Side-chain swaps in a minibinder against a bacterial plasmid stabilization system protein

The surface we want to understand belongs to a bacterial plasmid stabilization system protein. It runs from a strand near the N-terminus across two helices, offering exposed backbone and a patch of aromatic and aliphatic side chains, with charged residues nearby. All structures here are computed, and every effect on binding is judged from those models rather than measured.

The target sequence: MKIQWSPVALDRASECAAYIAVDKPAAAKDWIYELFDSVGLLASTPYMGRVVPELNNARYREILFGNYRVIYSIKAEHIEILTIRGVRQILASEKFD

The starting binder, 63 residues long: ESENKKKMLRPLLNSIELYFEEFEEEFGSTDPEEAKEFLLSKGFSKKWLDGLYNLIKEVEKEQ

In silico complex, binder last:
Amino acid sequence: MKIQWSPVALDRASECAAYIAVDKPAAAKDWIYELFDSVGLLASTPYMGRVVPELNNARYREILFGNYRVIYSIKAEHIEILTIRGVRQILASEKFD
Amino acid sequence: ESENKKKMLRPLLNSIELYFEEFEEEFGSTDPEEAKEFLLSKGFSKKWLDGLYNLIKEVEKEQ
């Protein structure tokens, strides 16, 4: 199954890598390569992620990569990588509204 | 290092190919400038597209 990265997900990945690169450019490269490798596993194992509980919609799944959640959806012919969120962002969202 | 760049480049190119297939199906065009504008309309940034171009050049240079 092919993986399609959305522009939102790519922007988020770039932002995360840029943050790491301020102090550790080589680590930022390793991080982004490992991210793509982890997401690449979805091509052969689309259902390995859990359903995202706060979206209340079984079409949205997530895998964990470090302190981040990679949000994706399974389409008919491909997997779409929708965004990358920090684990803390979701918990903060639950607290107030 | 070269293998890692290829591993990253392939998923990016696969993603762009899927968007180009959508563009061609919807508009009947393969014009690179029109395809670029279609990607921008999908939310891709100029910065990201420039970064992809540089990555392609780096992989080609190592060959």

Residues belong to the binder unless marked as the target's. Along the binder's first helix, N4, M8, P11 and L12 cover target Y33, F36 and L10, while S15, L18 and Y19 meet the strand around target Q4. F44, in a loop, touches target P7, and W48, in the third helix, touches target L10. Each round modifies the best design so far, the incumbent, and is compared with it.

Round 1. For P11->Y, predicted binding to the target is higher. Proline touches only target F36, whereas tyrosine also lies against target Y33 and hydrogen-bonds to target D37. A ring tipped with a hydroxyl plausibly suits an aromatic patch beside an acid, and removing proline may also steady the helix. This design becomes the incumbent.

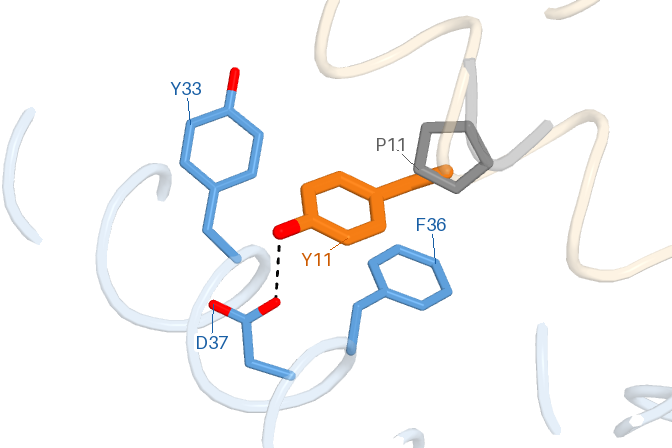
P11->Y near target Y33, F36 and D37, with the old binder laid onto the new pose, the old side chain gray, the new one orange and target residues blue. Dashes in these pictures mark polar contacts in a single prediction; the text goes by what most predictions agree on, which may be fewer bonds.

Round 2. Where S15->A is made, predicted affinity is preserved. Both residues rest against target W5 and share a backbone-to-backbone hydrogen bond with it, which needs no serine hydroxyl. The incumbent stays.

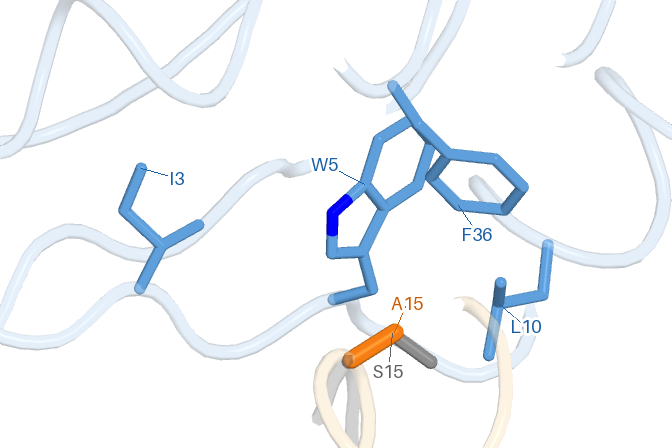
S15->A near target I3, W5, L10 and F36.

Round 3. Y11->L with L18->E leaves the design a weaker binder in the model. L11 still touches target Y33 and F36 but cannot hydrogen-bond to target D37. E18 keeps target Q4 but gives up target K2 and H78. Either loss could matter, and both swaps are dropped.

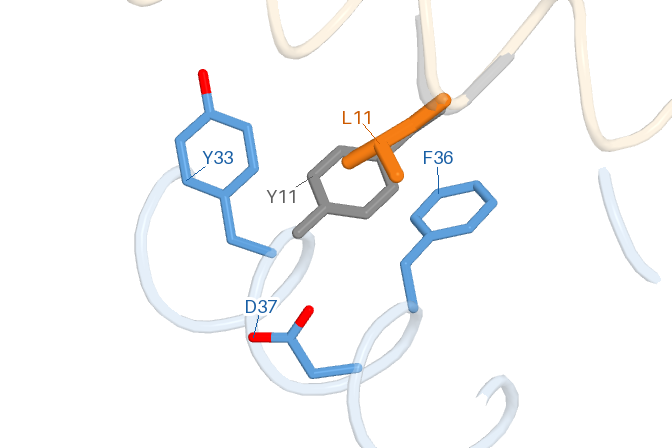
Y11->L near target Y33, F36 and D37.

Round 4. Once K7->R and S15->A are introduced, the design is predicted to bind more tightly. Arginine keeps lysine's contact with target Y33 and adds a salt bridge to target D37, while position 15 holds target W5 as before. Since S15->A alone is neutral, arginine is the likely source of the gain. Both swaps enter the incumbent.

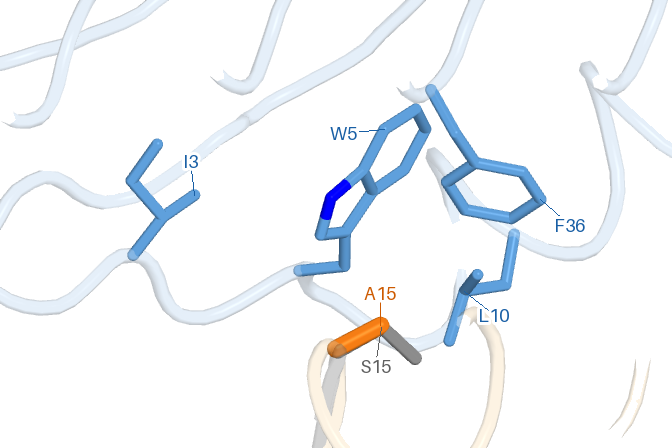
S15->A beside target I3, W5, L10 and F36.

Round 5. If N4->R and A15->S are engineered in, the target is expected to find the binder a looser partner. R4 retains the backbone hydrogen bond to target Y33 and gains a salt bridge to target D30, and position 15 keeps its contacts. Y11, however, no longer nestles against target D37. The cause is uncertain, but an extra salt bridge guarantees nothing. The incumbent stands.

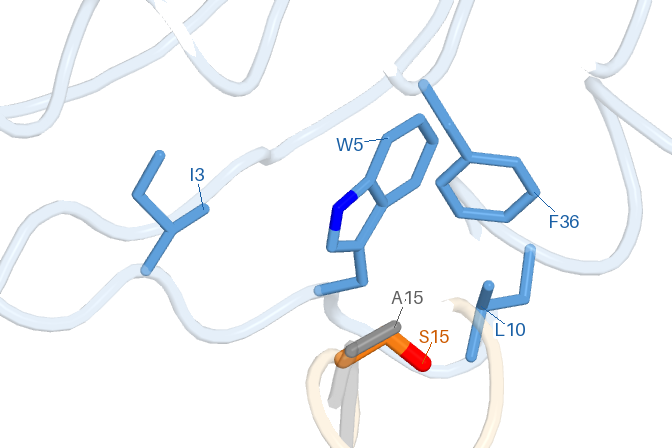
A15->S near target I3, W5, L10 and F36.

Round 6. For R7->K with K42->F, computed binding is far lower. The pair removes the arginine that bridges to target D37 and puts a bulky ring in the second helix, where lysine only grazes target P7. The model cannot place this variant reliably, so its contacts cannot apportion the blame. Neither swap is kept.

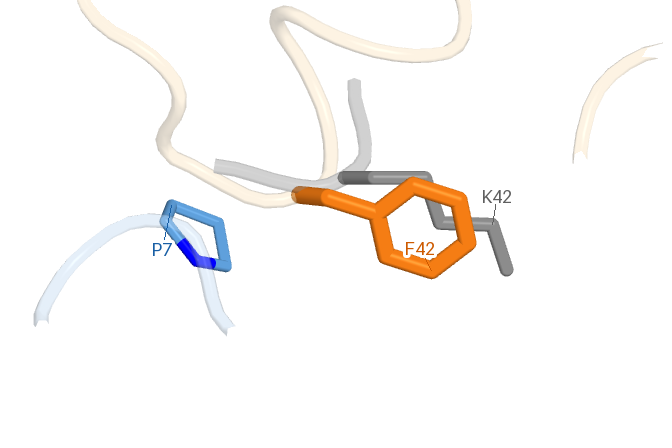
K42->F near target P7, with the variant laid onto the earlier design's pose.

Round 7. Where A15->G is made, modelled affinity holds steady. Glycine keeps the backbone hydrogen bond with target W5 but loses the side-chain contact. Elsewhere E17 reaches target K2 and Y19 bonds to the backbone of target W5, perhaps compensating. The incumbent keeps alanine.

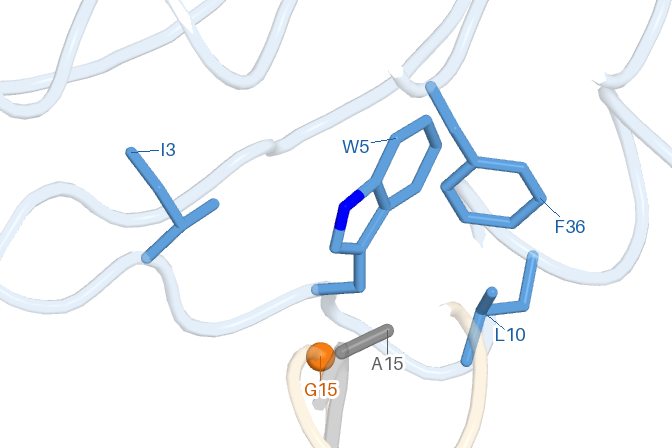
A15->G near target I3, W5, L10 and F36.

Round 8. L12->S with F44->L leaves a much weaker predicted binder, with no dependable placement on the target. In the incumbent, L12 covers target F36, and F44 covers target P7 and L10. Shrinking both probably strips away hydrophobic contact, though their separate effects are unknown. The pair is discarded.

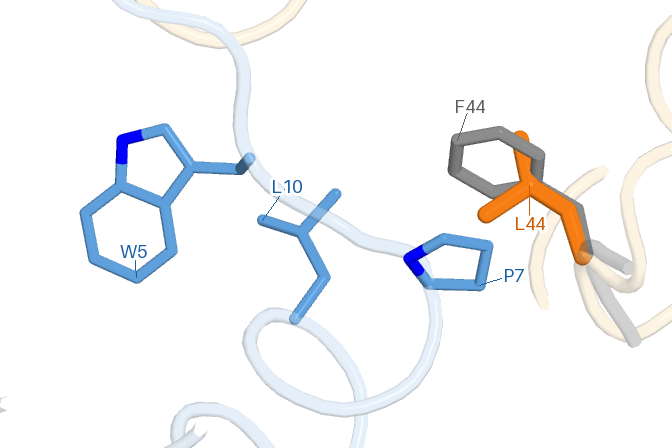
F44->L near target W5, P7 and L10, with the variant overlaid on the earlier pose.

Round 9. Once A15->Y is introduced, the design becomes a far weaker binder in the prediction. Yet tyrosine keeps alanine's contacts with target W5, adds target I3 and F36, and hydrogen-bonds to the latter's backbone. These contacts do not explain the drop. Since serine, alanine and glycine are all tolerated, crowding is a reasonable guess. Alanine stays.

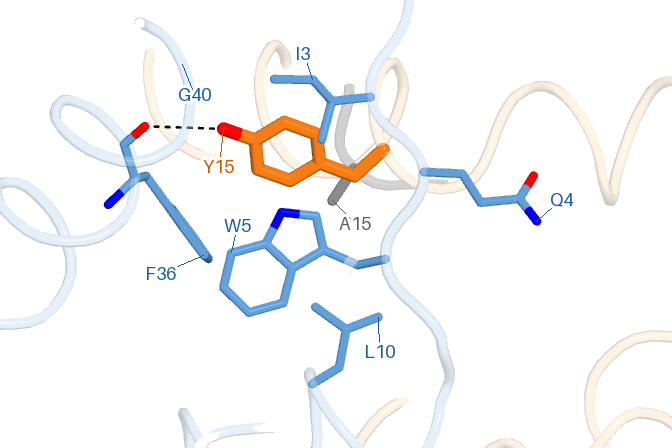
A15->Y among target I3, Q4, W5, L10, F36 and G40.

Round 10. If E1->D and N4->D are engineered in, the target is predicted to find the binder a tighter partner. Position 1 makes no lasting contact either way. D4 keeps the backbone hydrogen bond to target Y33 and now lies against target K29, forming a salt bridge. That charge pairing is a plausible cause, although neither swap is tested alone. Both join the incumbent.

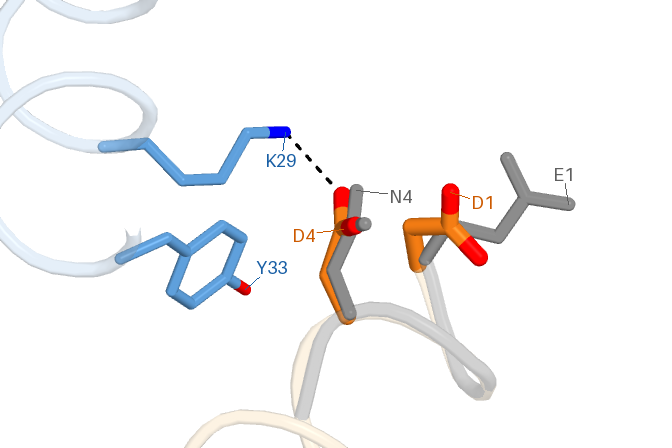
N4->D and E1->D, with target K29 and Y33.

Round 11. For S41->T, predicted binding is steady. Neither residue at this second-helix position holds a contact with the target, so the added methyl group seems to have little to do. The incumbent is unchanged.

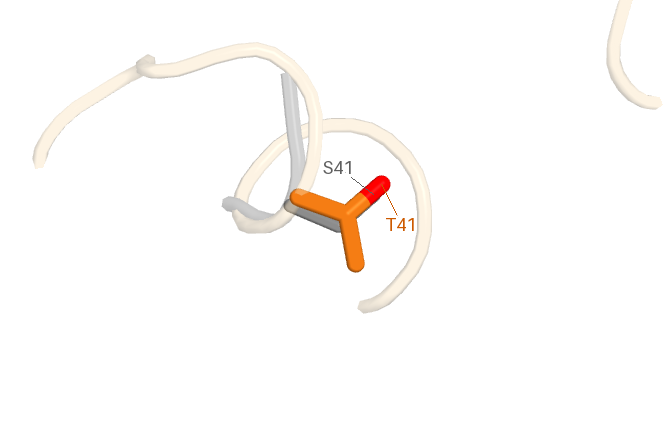
S41->T, with no target residue close enough to draw.

Round 12. Where Y11->I and F44->Y are made, computed affinity falls sharply. Isoleucine keeps target Y33 and F36 but loses target D37. Y44 still covers target P7 and L10 and adds a hydrogen bond to the backbone of target W5. The binder also shifts, loosening D4 from target K29 and L18 from target K2. Either swap could drive this, and neither is retained.

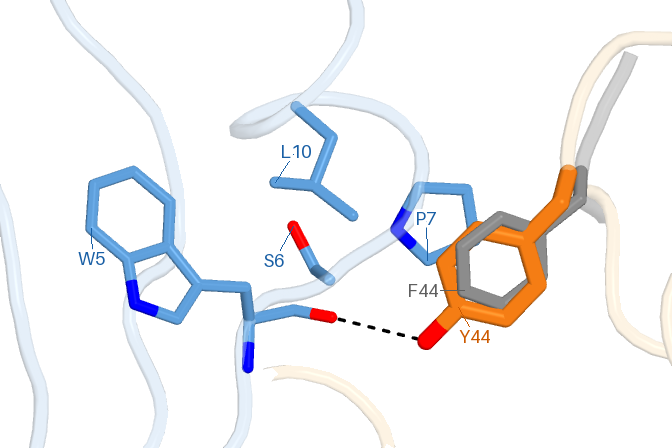
F44->Y near target W5, S6, P7 and L10.

Round 13. L52->F leaves the design a stronger binder in the model. Neither residue at this third-helix position touches the target consistently, so contacts offer no explanation. The larger ring may fill out the binder's own core and support its binding face. F52 passes into the incumbent.

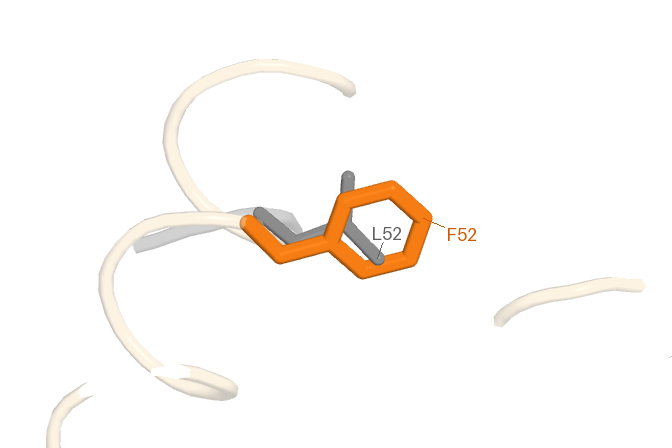
L52->F, with no target residue near enough to show.

Round 14. Once Y19->S is introduced, the design is expected to bind far more weakly, and the model finds no convincing way to seat it. Tyrosine lies against target Q4 and hydrogen-bonds to it. Serine also has a hydroxyl, but probably lacks the necessary reach and surface. Tyrosine stays.

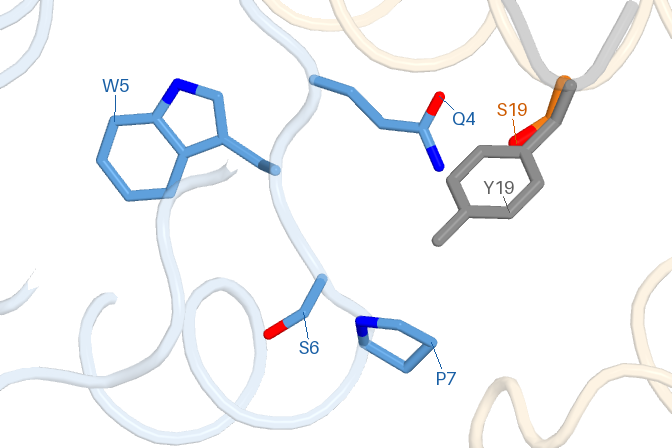
Y19->S near target Q4, W5, S6 and P7, with the variant laid onto the earlier pose.

Round 15. If Y19->R is engineered in, the target is predicted to find the binder a much looser partner, again without a trustworthy placement. Arginine is long and can donate hydrogen bonds, so reach alone seems insufficient beside target Q4. The flat, uncharged ring may be what matters. The incumbent stands.

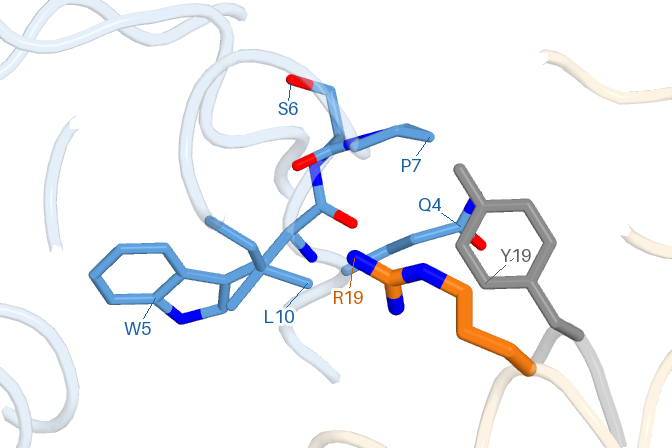
Y19->R near target Q4, W5, P7 and L10, with the variant overlaid on the earlier pose.

Round 16. For D4->G with Y11->H, modelled binding is lower. Glycine keeps the backbone hydrogen bond to target Y33 but forfeits target K29. Histidine touches only target F36, losing target Y33 and D37, and Y19 loses its hydrogen bond to target Q4. Any of these losses could contribute, and the pair is dropped.

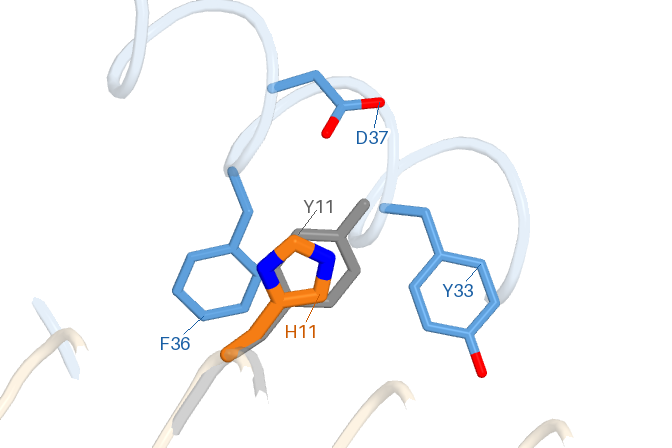
Y11->H near target Y33, F36 and D37.

Round 17. Where D4->R and R7->K are made, predicted affinity is preserved. Position 4 trades its salt bridge with target K29 for one with target D30. K7 keeps target Y33 but lacks the bridge to target D37. M8 gains target F36, perhaps offsetting this and contacts lost by Y11 and Y19. Lysine is thus tolerable in this setting, which casts suspicion on K42->F in round 6. The incumbent stays.

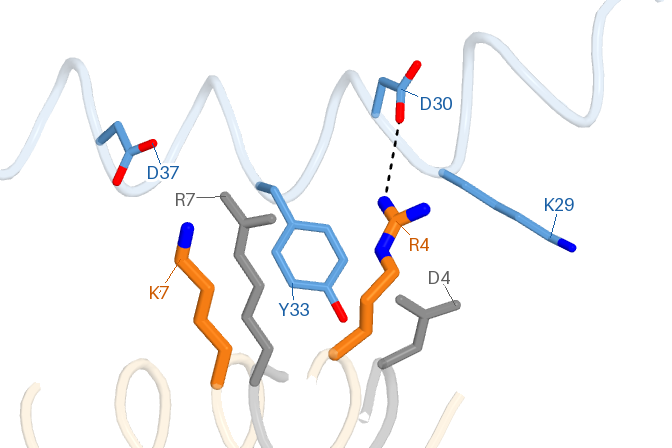
D4->R and R7->K near target K29, D30, Y33 and D37.

The best design overall is the incumbent from round 13, carrying E1->D, N4->D, K7->R, P11->Y, S15->A and L52->F. It is predicted to bind far better than the starting design, and its interface is modelled with confidence.

Its sequence: DSEDKKRMLRYLLNAIELYFEEFEEEFGSTDPEEAKEFLLSKGFSKKWLDGFYNLIKEVEKEQ

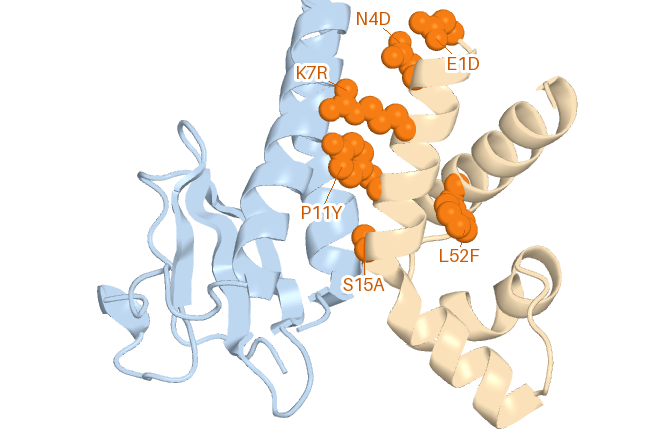
The whole final complex, with the target pale blue, the binder pale orange and side chains that differ from the start as orange spheres.

What does this target want from a binder? The predictions favor a helix that covers target Y33 and F36 with M8, Y11 and L12 while engaging the neighboring charges. Tyrosine at 11 and arginine at 7 both reach target D37. Aspartate at 4 pairs with target K29, whereas arginine there gives mixed results. Along the target's strand, the predictions favor a small residue at 15 and tyrosine at 19, with L18 against target Q4 and H78, and E17 and E21 forming salt bridges to target K2. Beyond that helix, the favored design keeps aromatic F44 and W48 over target L10, S45 hydrogen-bonded to target D11, and phenylalanine at 52, outside the interface.

The predictions argue most directly against tyrosine's bulk at 15 and against serine or arginine at 19. On the less certain evidence of paired swaps, they also discourage replacing Y11 with leucine, isoleucine or histidine, putting glutamate at 18, phenylalanine at 42 or tyrosine at 44, and shrinking the hydrophobic residues at 12 and 44.